Side-chain preferences of a minibinder against LOB domain-containing protein 23

The target is LOB domain-containing protein 23 of Arabidopsis thaliana, or possibly one domain of it. Its binding site is largely helical, with a few loop residues, and mixes hydrophobic side chains with polar and charged ones.

Target sequence: MNPKRCAACKYLRRRCPKDCVFSPYFPPNDPQKFACVHRIYGAGNVSKMLQQLPDQTRAEAVESLCFEAKCRVDDPVYGCVGIIHLLKTQIQKTQNELAKTQAEIAVAQTKLSQTHISDFM

The starting design is a helical minibinder of 69 residues: MEERPKKLWRKYVGDAFDELFDLMMEGKEEDLEKALEMMEKLERDAWESPEGAENYIKFLEWLREVKKL

Folding the sequences together gives this model.
Amino acid sequence: MNPKRCAACKYLRRRCPKDCVFSPYFPPNDPQKFACVHRIYGAGNVSKMLQQLPDQTRAEAVESLCFEAKCRVDDPVYGCVGIIHLLKTQIQKTQNELAKTQAEIAVAQTKLSQTHISDFM
Amino acid sequence: MEERPKKLWRKYVGDAFDELFDLMMEGKEEDLEKALEMMEKLERDAWESPEGAENYIKFLEWLREVKKL
């Protein structure tokens, strides 16, 4: 029975060696994981980067690469810049809500003072 | 206490590449091209050295955490 090739070797149409750098991180049951990473970075670059990393860090590194690649596939114009843009927009929205609340407090305080003064006149 | 993008940068990236953080988070539209150039260099360096690979992964870890905010 032929061993099942990992998603990377299946995509690349090659034999999956026992010491394949991709095999632990790209199981055959998730072909889109490798397809996204290959489309954005290419198999050669990913292989070079993984070989430069300690074995213990490679799984998390792959997840980080997959995260970025998916962002670029889903949003070719913005990619990771889109994440930053959304964060900056949320910060501005929160600041605007704070300013509005502060203004509402100031108006209420003024009305309370005016009501108190009016009671004496 | 909630973590802020700057505190997360210190946790995952450290004090390297602070110019990139400033351009991305506090920069104007005219700074965007420079930030993109720095991001592209960070990515290119990832294939060339262990330090480049580590730096790029730390940056991507920061992005993953920022998205959760």

All structures and effects described here are computed, and none has been confirmed by experiment. Each round mutates the working design, meaning the best variant so far, and mutations are carried forward only where stated. Mutated residues always belong to the binder, and the partners they touch belong to the target.

Round 1. Tyr56→Asp, Ile57→Phe and Lys67→Glu all alter helix 4. Tyr56 hydrogen-bonds to target Tyr41 and touches Leu65, Ile57 rests on Met49, Ala61 and Leu65, and Lys67 lies against Phe67 and Ile83. After these mutations, the binder shows a loss in predicted affinity. Phe57 and Glu67 keep the old contacts, whereas Asp56 loses them and sits near target Glu68. Trading ring packing for charge repulsion is a likely cause, though it is not isolated.

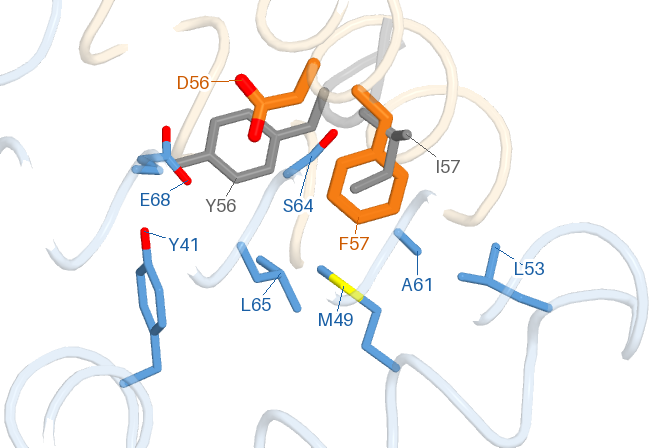
Ile57→Phe and Tyr56→Asp, with old side chains in gray, new ones in orange, and target residues including Tyr41, Leu65 and Glu68 in blue. Dashes in these pictures mark polar contacts in a single prediction; the text counts only contacts that most of the models share.

Round 2. Arg64→Lys replaces a helix 4 residue that forms a salt bridge with target Glu60, hydrogen-bonds to Ser64 and touches Glu63 and Phe67. Should it be adopted, the target is expected to be held slightly more weakly. Lysine still meets Ser64 and Phe67 but makes neither polar interaction, which may account for the small cost.

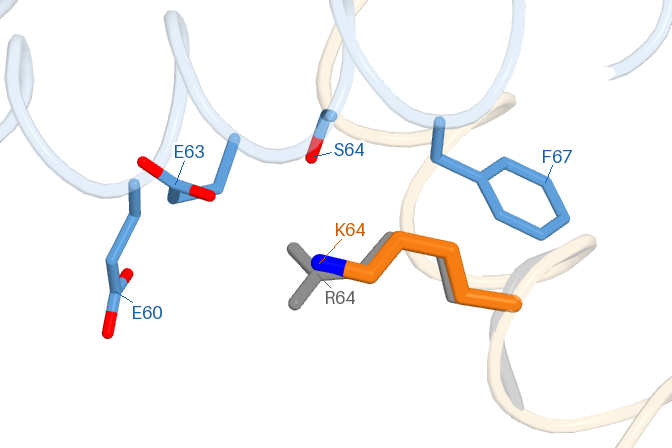
Arg64→Lys beside target Glu60, Glu63, Ser64 and Phe67.

Round 3. Ala53→Trp enlarges a helix 4 residue that touches target Leu53. The modelled consequence for complex formation is a large loss. Tryptophan additionally reaches Met49 and Leu65, but backbone hydrogen bonds to target Gln52 and Lys88 disappear elsewhere. The bulky ring probably disturbs how the binder sits, outweighing its extra contacts.

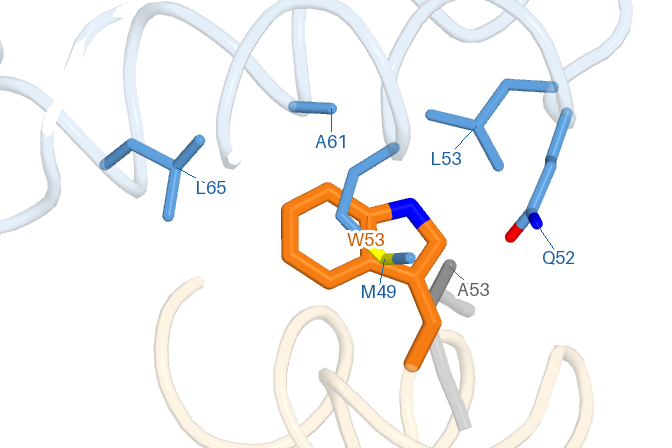
Ala53→Trp among target Met49, Gln52, Leu53 and Leu65.

Round 4. Met24→Leu in helix 2 accompanies Glu61→Lys in helix 4. Met24 touches target Ile84 and makes a backbone hydrogen bond to Lys88, while Glu61 only grazes Glu60 and Ser64. The computed change in binding is an increase, and both mutations enter the working design. Leu24 keeps only the backbone bond, and Lys61 forms a salt bridge with target Glu60. Placing a positive charge beside this acid is the likelier source of the gain, although neither mutation is tested alone.

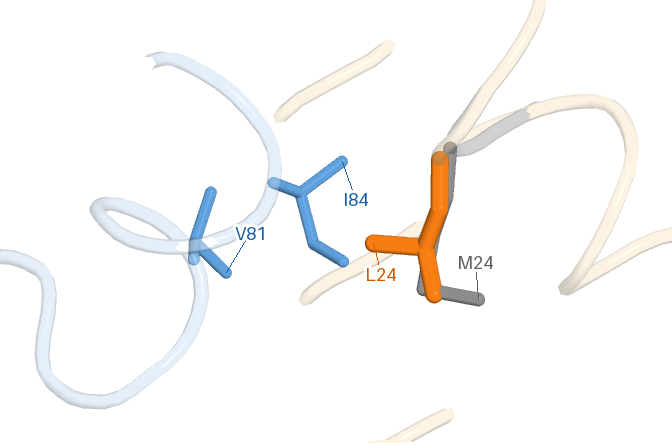
Met24→Leu beside target Val81 and Ile84.

Round 5. Glu48→Asp shortens a helix 3 residue that now forms a salt bridge with target Lys48. The prediction is essentially no change in binding. Aspartate only brushes Lys48 and Gln52, which suggests that this bridge contributes little.

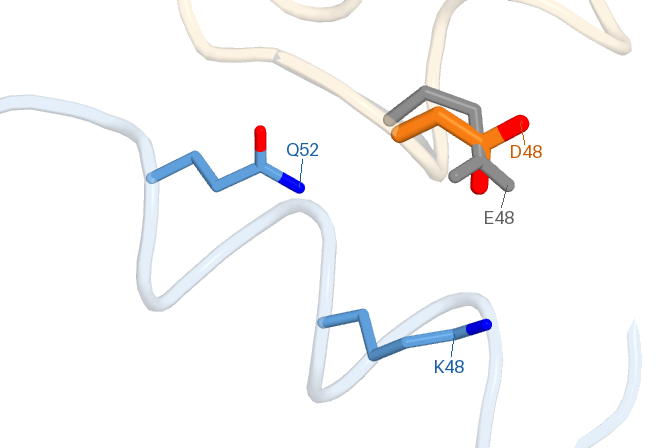
Glu48→Asp near target Lys48 and Gln52.

Round 6. Leu60→Phe and Lys67→Phe add rings to helix 4, where Leu60 contacts target Ser64, Leu65 and Glu68, and Lys67 contacts Phe67 and Ile83. After both mutations, predicted affinity falls slightly below that of the working design. Phe60 exchanges target Leu65 for Phe67 and Cys80, while the binder's Phe67 moves to Ile84, Leu87 and Ile91. The rings appear to redistribute packing without improving it.

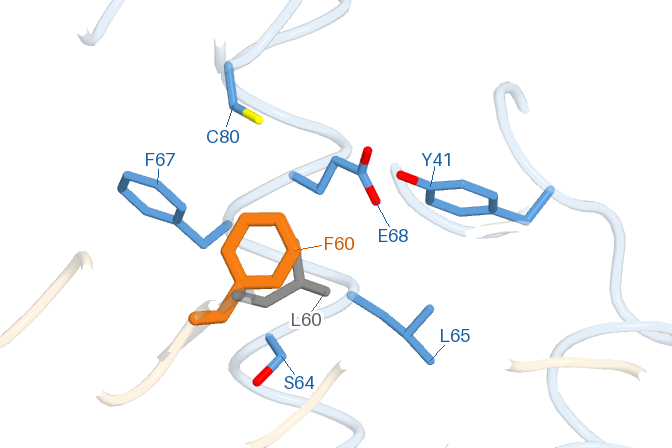
Leu60→Phe among target Ser64, Leu65, Phe67, Glu68 and Cys80.

Round 7. Pro5→Ile in helix 1 joins Met39→Glu and Trp47→Val in helix 3. Pro5 grazes target Leu87, Met39 touches Val81, and Trp47 covers Tyr41, Asn45 and Met49. With these adopted, the target is predicted to be held slightly more tightly, so all three are carried forward. Ile5 has no stable partner, and Val47 meets Asn45, Lys48 and Met49 while preserving a backbone bond to Gln52. Glu39 gains a salt bridge with target Arg72 that may outweigh its closeness to Glu68, but the credit cannot be apportioned.

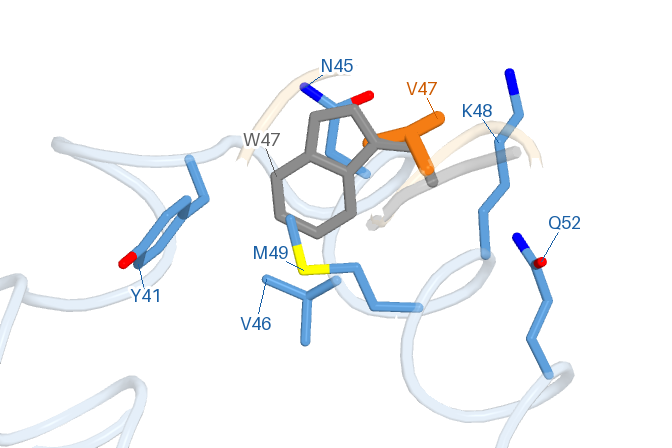
Trp47→Val with target Tyr41, Asn45, Lys48, Met49 and Gln52.

Round 8. Leu23→Ala in helix 2 is combined with Glu39→Gln and Glu43→Leu in helix 3. Leu23 makes no lasting contact, both glutamates pair with target Arg72, and Glu43 also touches Tyr41. The modelled consequence for complex formation is negligible. Ala23 stays unengaged, Gln39 hydrogen-bonds to Glu68, and Leu43 lies against Tyr41 and Met49. Binder Glu40 takes over the bridge to Arg72, perhaps compensating for the lost acids.

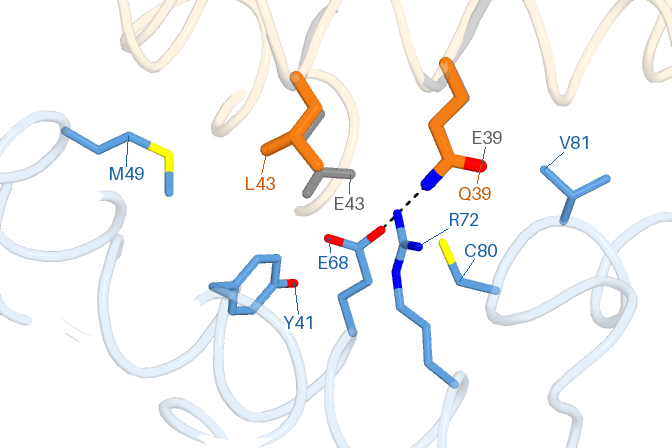
Glu39→Gln and Glu43→Leu with target Tyr41, Met49, Glu68 and Arg72.

Round 9. Glu39→Lys and Glu43→Thr replace the same two partners of target Arg72. The computed change in binding is a decrease. Lys39 pairs with Glu68 and touches Cys80 and Val81, but brings positive charge close to Arg72, while Thr43 scarcely reaches Tyr41 or Met49. Repulsion, diminished packing or both could be responsible.

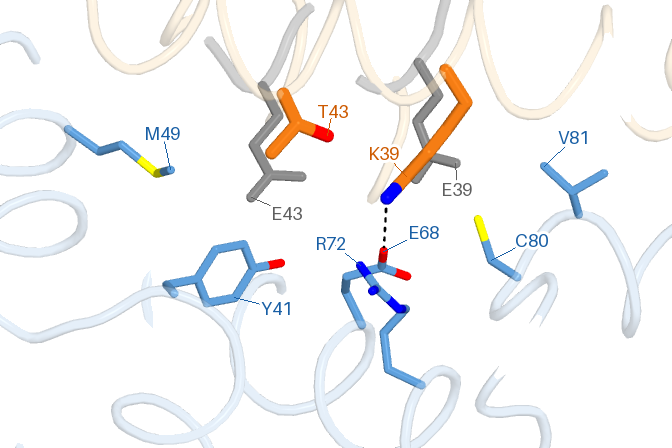
Glu39→Lys and Glu43→Thr with target Tyr41, Glu68, Arg72, Cys80 and Val81.

Round 10. Leu63→Ala trims a helix 4 side chain that rests on target Cys80 and Ile84. The result is a better predicted binder, which becomes the working design. Alanine keeps both contacts, while binder Glu2 reaches target Ile91 and binder Glu33 hydrogen-bonds to Tyr78. The gain belongs to this single mutation, plausibly because a smaller side chain lets the surfaces settle together.

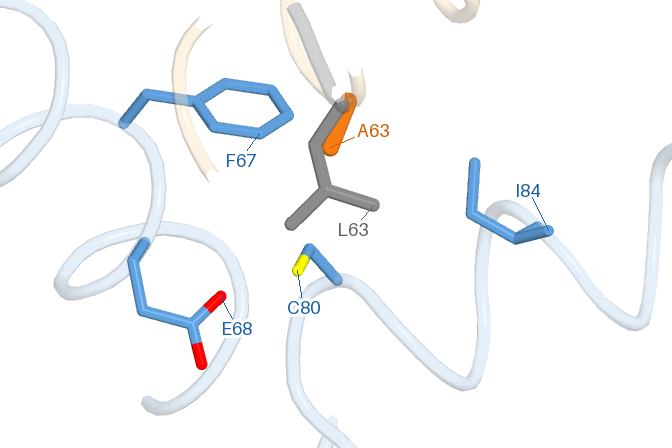
Leu63→Ala facing target Phe67, Glu68, Cys80 and Ile84.

Round 11. Phe59→Met removes a helix 4 ring that touches target Cys80. After this mutation, predicted affinity is on a par with the working design. Methionine makes only marginal contact with Cys80, so the ring's packing appears dispensable.

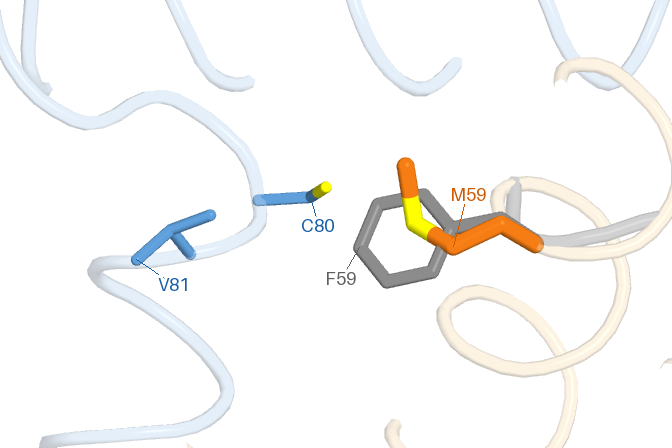
Phe59→Met near target Cys80 and Val81.

Round 12. Leu24→Ile changes a residue now lying against target Val81 and Ile84, and Ser49→Asn changes a loop residue with a backbone hydrogen bond to Gln52. Should both be adopted, the target is expected to be held about equally tightly. Ile24 retains only Val81, and Asn49 hardly meets Gln52. New interactions of binder Glu2 and Met25 with target Lys88 may offset these losses.

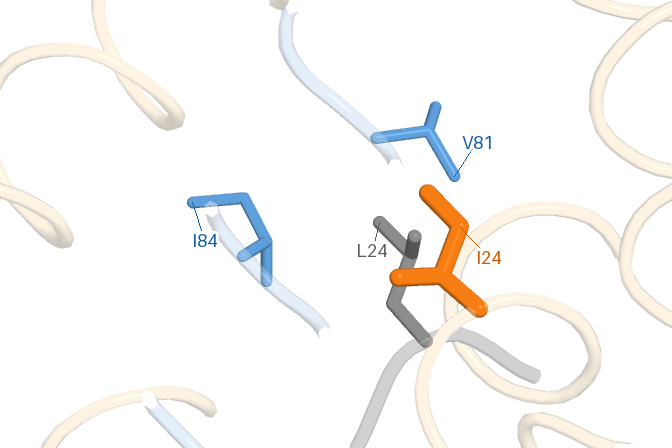
Leu24→Ile beside target Val81 and Ile84.

Round 13. Lys61→Ser and Arg64→Lys alter the helix 4 residues that form salt bridges with target Glu60. They make no appreciable difference to modelled complex formation. Ser61 hydrogen-bonds to Glu60 and Ser64, and Lys64 keeps both the bridge and the contact with Phe67. The contrast with round 2 suggests that engaging Glu60 matters more than having arginine itself.

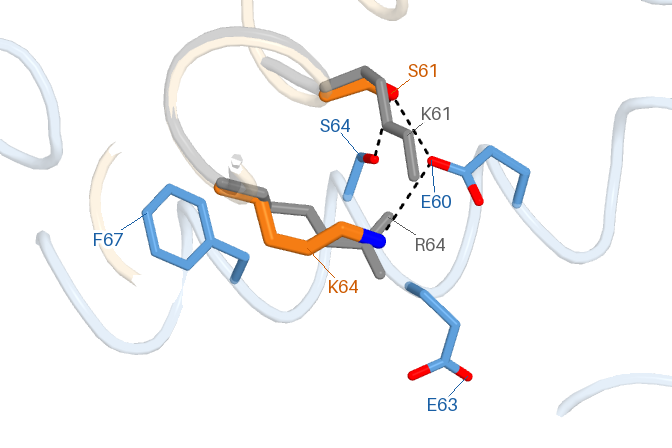
Arg64→Lys and Lys61→Ser with target Glu60, Glu63, Ser64 and Phe67.

Round 14. Tyr56→Met replaces a helix 4 residue that now hydrogen-bonds to target Tyr41 and Arg72 and nestles against Tyr41, Met49 and Leu65. Computed binding decreases. Methionine retains only a glancing contact with Tyr41. As aspartate also loses this position's contacts in round 1, the site seems to favor tyrosine's combination of ring and hydroxyl.

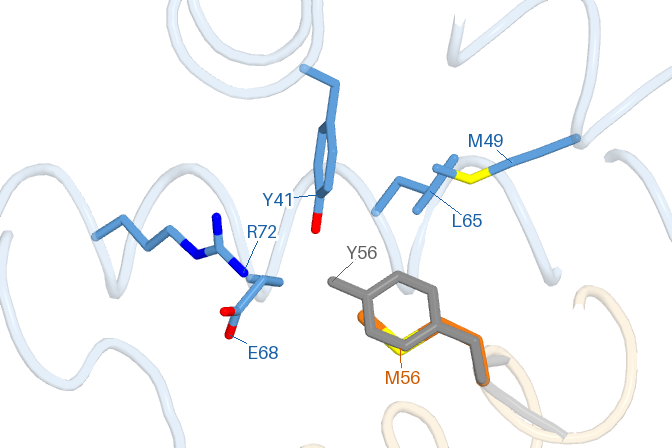
Tyr56→Met among target Tyr41, Met49, Leu65 and Arg72.

Round 15. Glu29→Thr and Glu43→Tyr lie in helix 3, where Glu29 hydrogen-bonds to target His85 and Glu43 engages Tyr41 and Arg72. The pair gives a slightly worse predicted binder. Thr29 leaves His85 and merely skims Tyr78, while Tyr43 touches Tyr41 and Met49 and hydrogen-bonds to Asn45. The lost His85 bond may matter, but so may the bulk of the new ring.

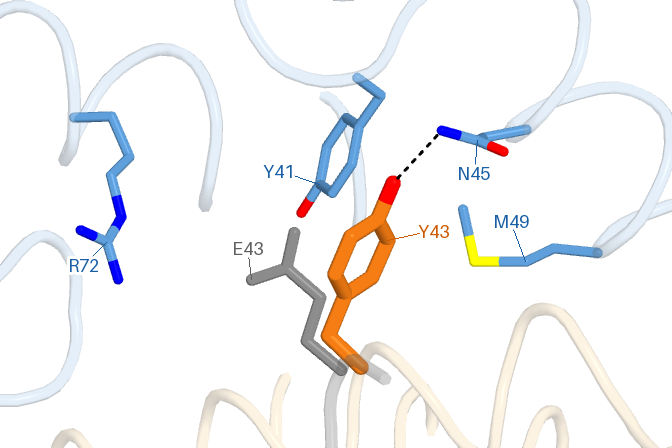
Glu43→Tyr with target Tyr41, Asn45, Met49 and Arg72.

Round 16. Ser49→Gln, Pro50→Tyr and Leu60→His affect helix 4 and the loop before it. Ser49 and Pro50 contact target Gln52, and Leu60 rests on Ser64, Leu65 and Glu68. After these mutations, the binder is expected to lose affinity. Gln49 and Tyr50 make backbone bonds to Gln52, and Tyr50 touches Leu53. His60 hydrogen-bonds to Glu68 but gives up Leu65, as phenylalanine does in round 6, hinting that this hydrophobic contact is valuable.

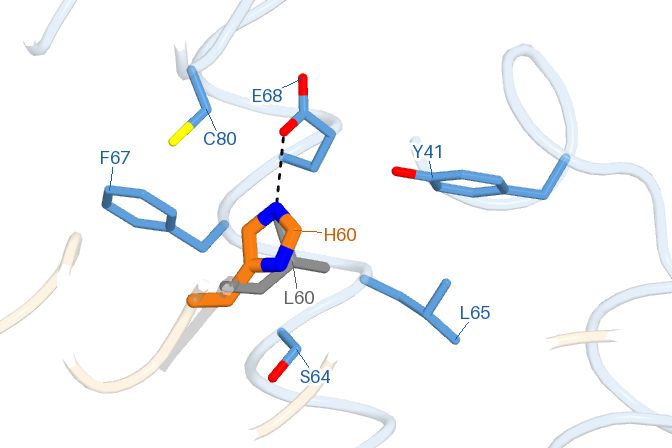
Leu60→His among target Ser64, Leu65, Phe67 and Glu68.

Round 17. Leu20→Ile, Glu43→Met and Ala53→Ile span helices 2 to 4. Leu20 has no consistent partner, Glu43 engages target Tyr41 and Arg72, and Ala53 touches Leu53. With all three in place, the target is predicted to be held about as tightly as before. Ile20 remains unengaged, Met43 keeps Tyr41, and Ile53 adds Met49. Position 53 apparently has room for isoleucine, though not for tryptophan.

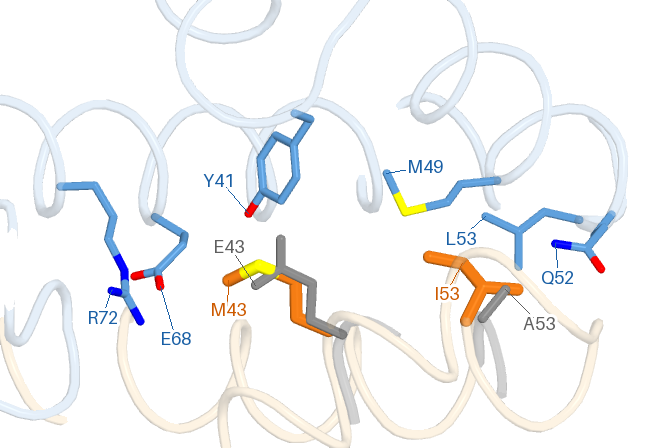
Ala53→Ile and Glu43→Met with target Tyr41, Met49, Leu53 and Arg72.

Round 18. Leu24→Glu and Met25→Tyr in helix 2 accompany Ile57→Val in helix 4. Leu24 contacts target Val81 and Ile84, Met25 contacts Lys88, and Ile57 contacts Ala61 and Leu65. The modelled consequence for complex formation is a large loss. Glu24 meets Ile84 and Lys88 but leaves Val81, Tyr25 stays on Lys88, and Val57 no longer reaches Leu65. A charge against a hydrophobic patch and thinner packing on Leu65 are both plausible causes.

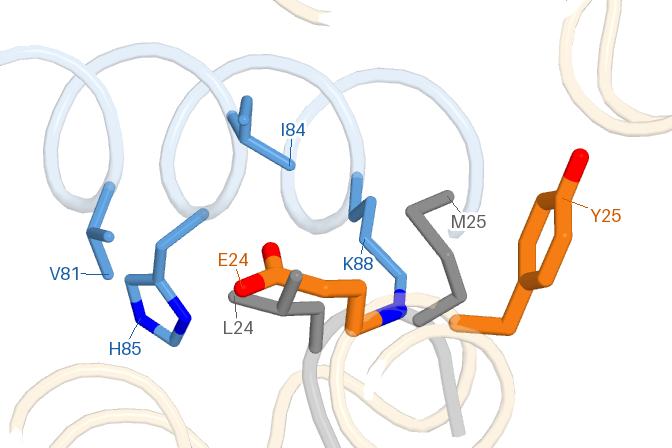
Leu24→Glu and Met25→Tyr with target Val81, Ile84, His85 and Lys88.

Round 19. Glu43→Arg reverses the charge of a helix 3 residue that touches target Tyr41 and pairs with Arg72. Computed binding is essentially unchanged. Arginine stays against Tyr41 despite the like charge of Arg72 nearby, suggesting that packing matters more than charge at this position.

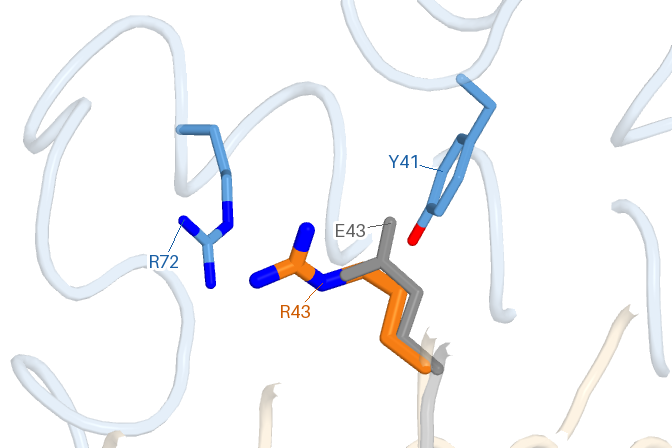
Glu43→Arg beside target Tyr41 and Arg72.

The best design overall is the working design from round 10, which carries Pro5→Ile, Met24→Leu, Met39→Glu, Trp47→Val, Glu61→Lys and Leu63→Ala. It is predicted to bind far better than the start, and its interface is modelled with confidence.

Final sequence: MEERIKKLWRKYVGDAFDELFDLLMEGKEEDLEKALEMEEKLERDAVESPEGAENYIKFLKWAREVKKL

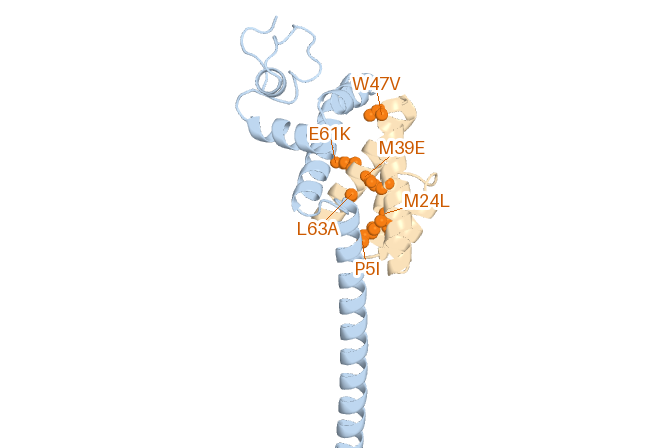
The final complex, with the target in pale blue, the binder in pale orange and side chains that differ from the start as orange spheres.

The predictions favor an interface centred on binder helix 4. Tyr56 has the clearest support, combining hydrogen bonds to target Tyr41 and Arg72 with packing against Met49 and Leu65. Ile57 and Leu60 complete the cover of target Leu65, although their evidence comes from combined mutations. Binder position 63 favors alanine over leucine against Cys80 and Ile84, and position 53 suits a small or medium aliphatic residue. Positions 61 and 64 do best when they engage target Glu60, through positive charges or with a hydrogen-bonding serine at 61.

Elsewhere on the binder, the favored variants have leucine or isoleucine at position 24, near target Val81, and glutamate or glutamine at 39, near Glu68 and Arg72. Position 43 accepts charged or nonpolar side chains long enough to reach target Tyr41, and positions 48 and 59 tolerate the conservative changes tried. The predictions argue most directly against tryptophan at 53 and against removing the tyrosine at 56. With less certainty, they also disfavor an acid at 24, lysine at 39 together with threonine at 43, a shorter side chain at 57, and rings at 60.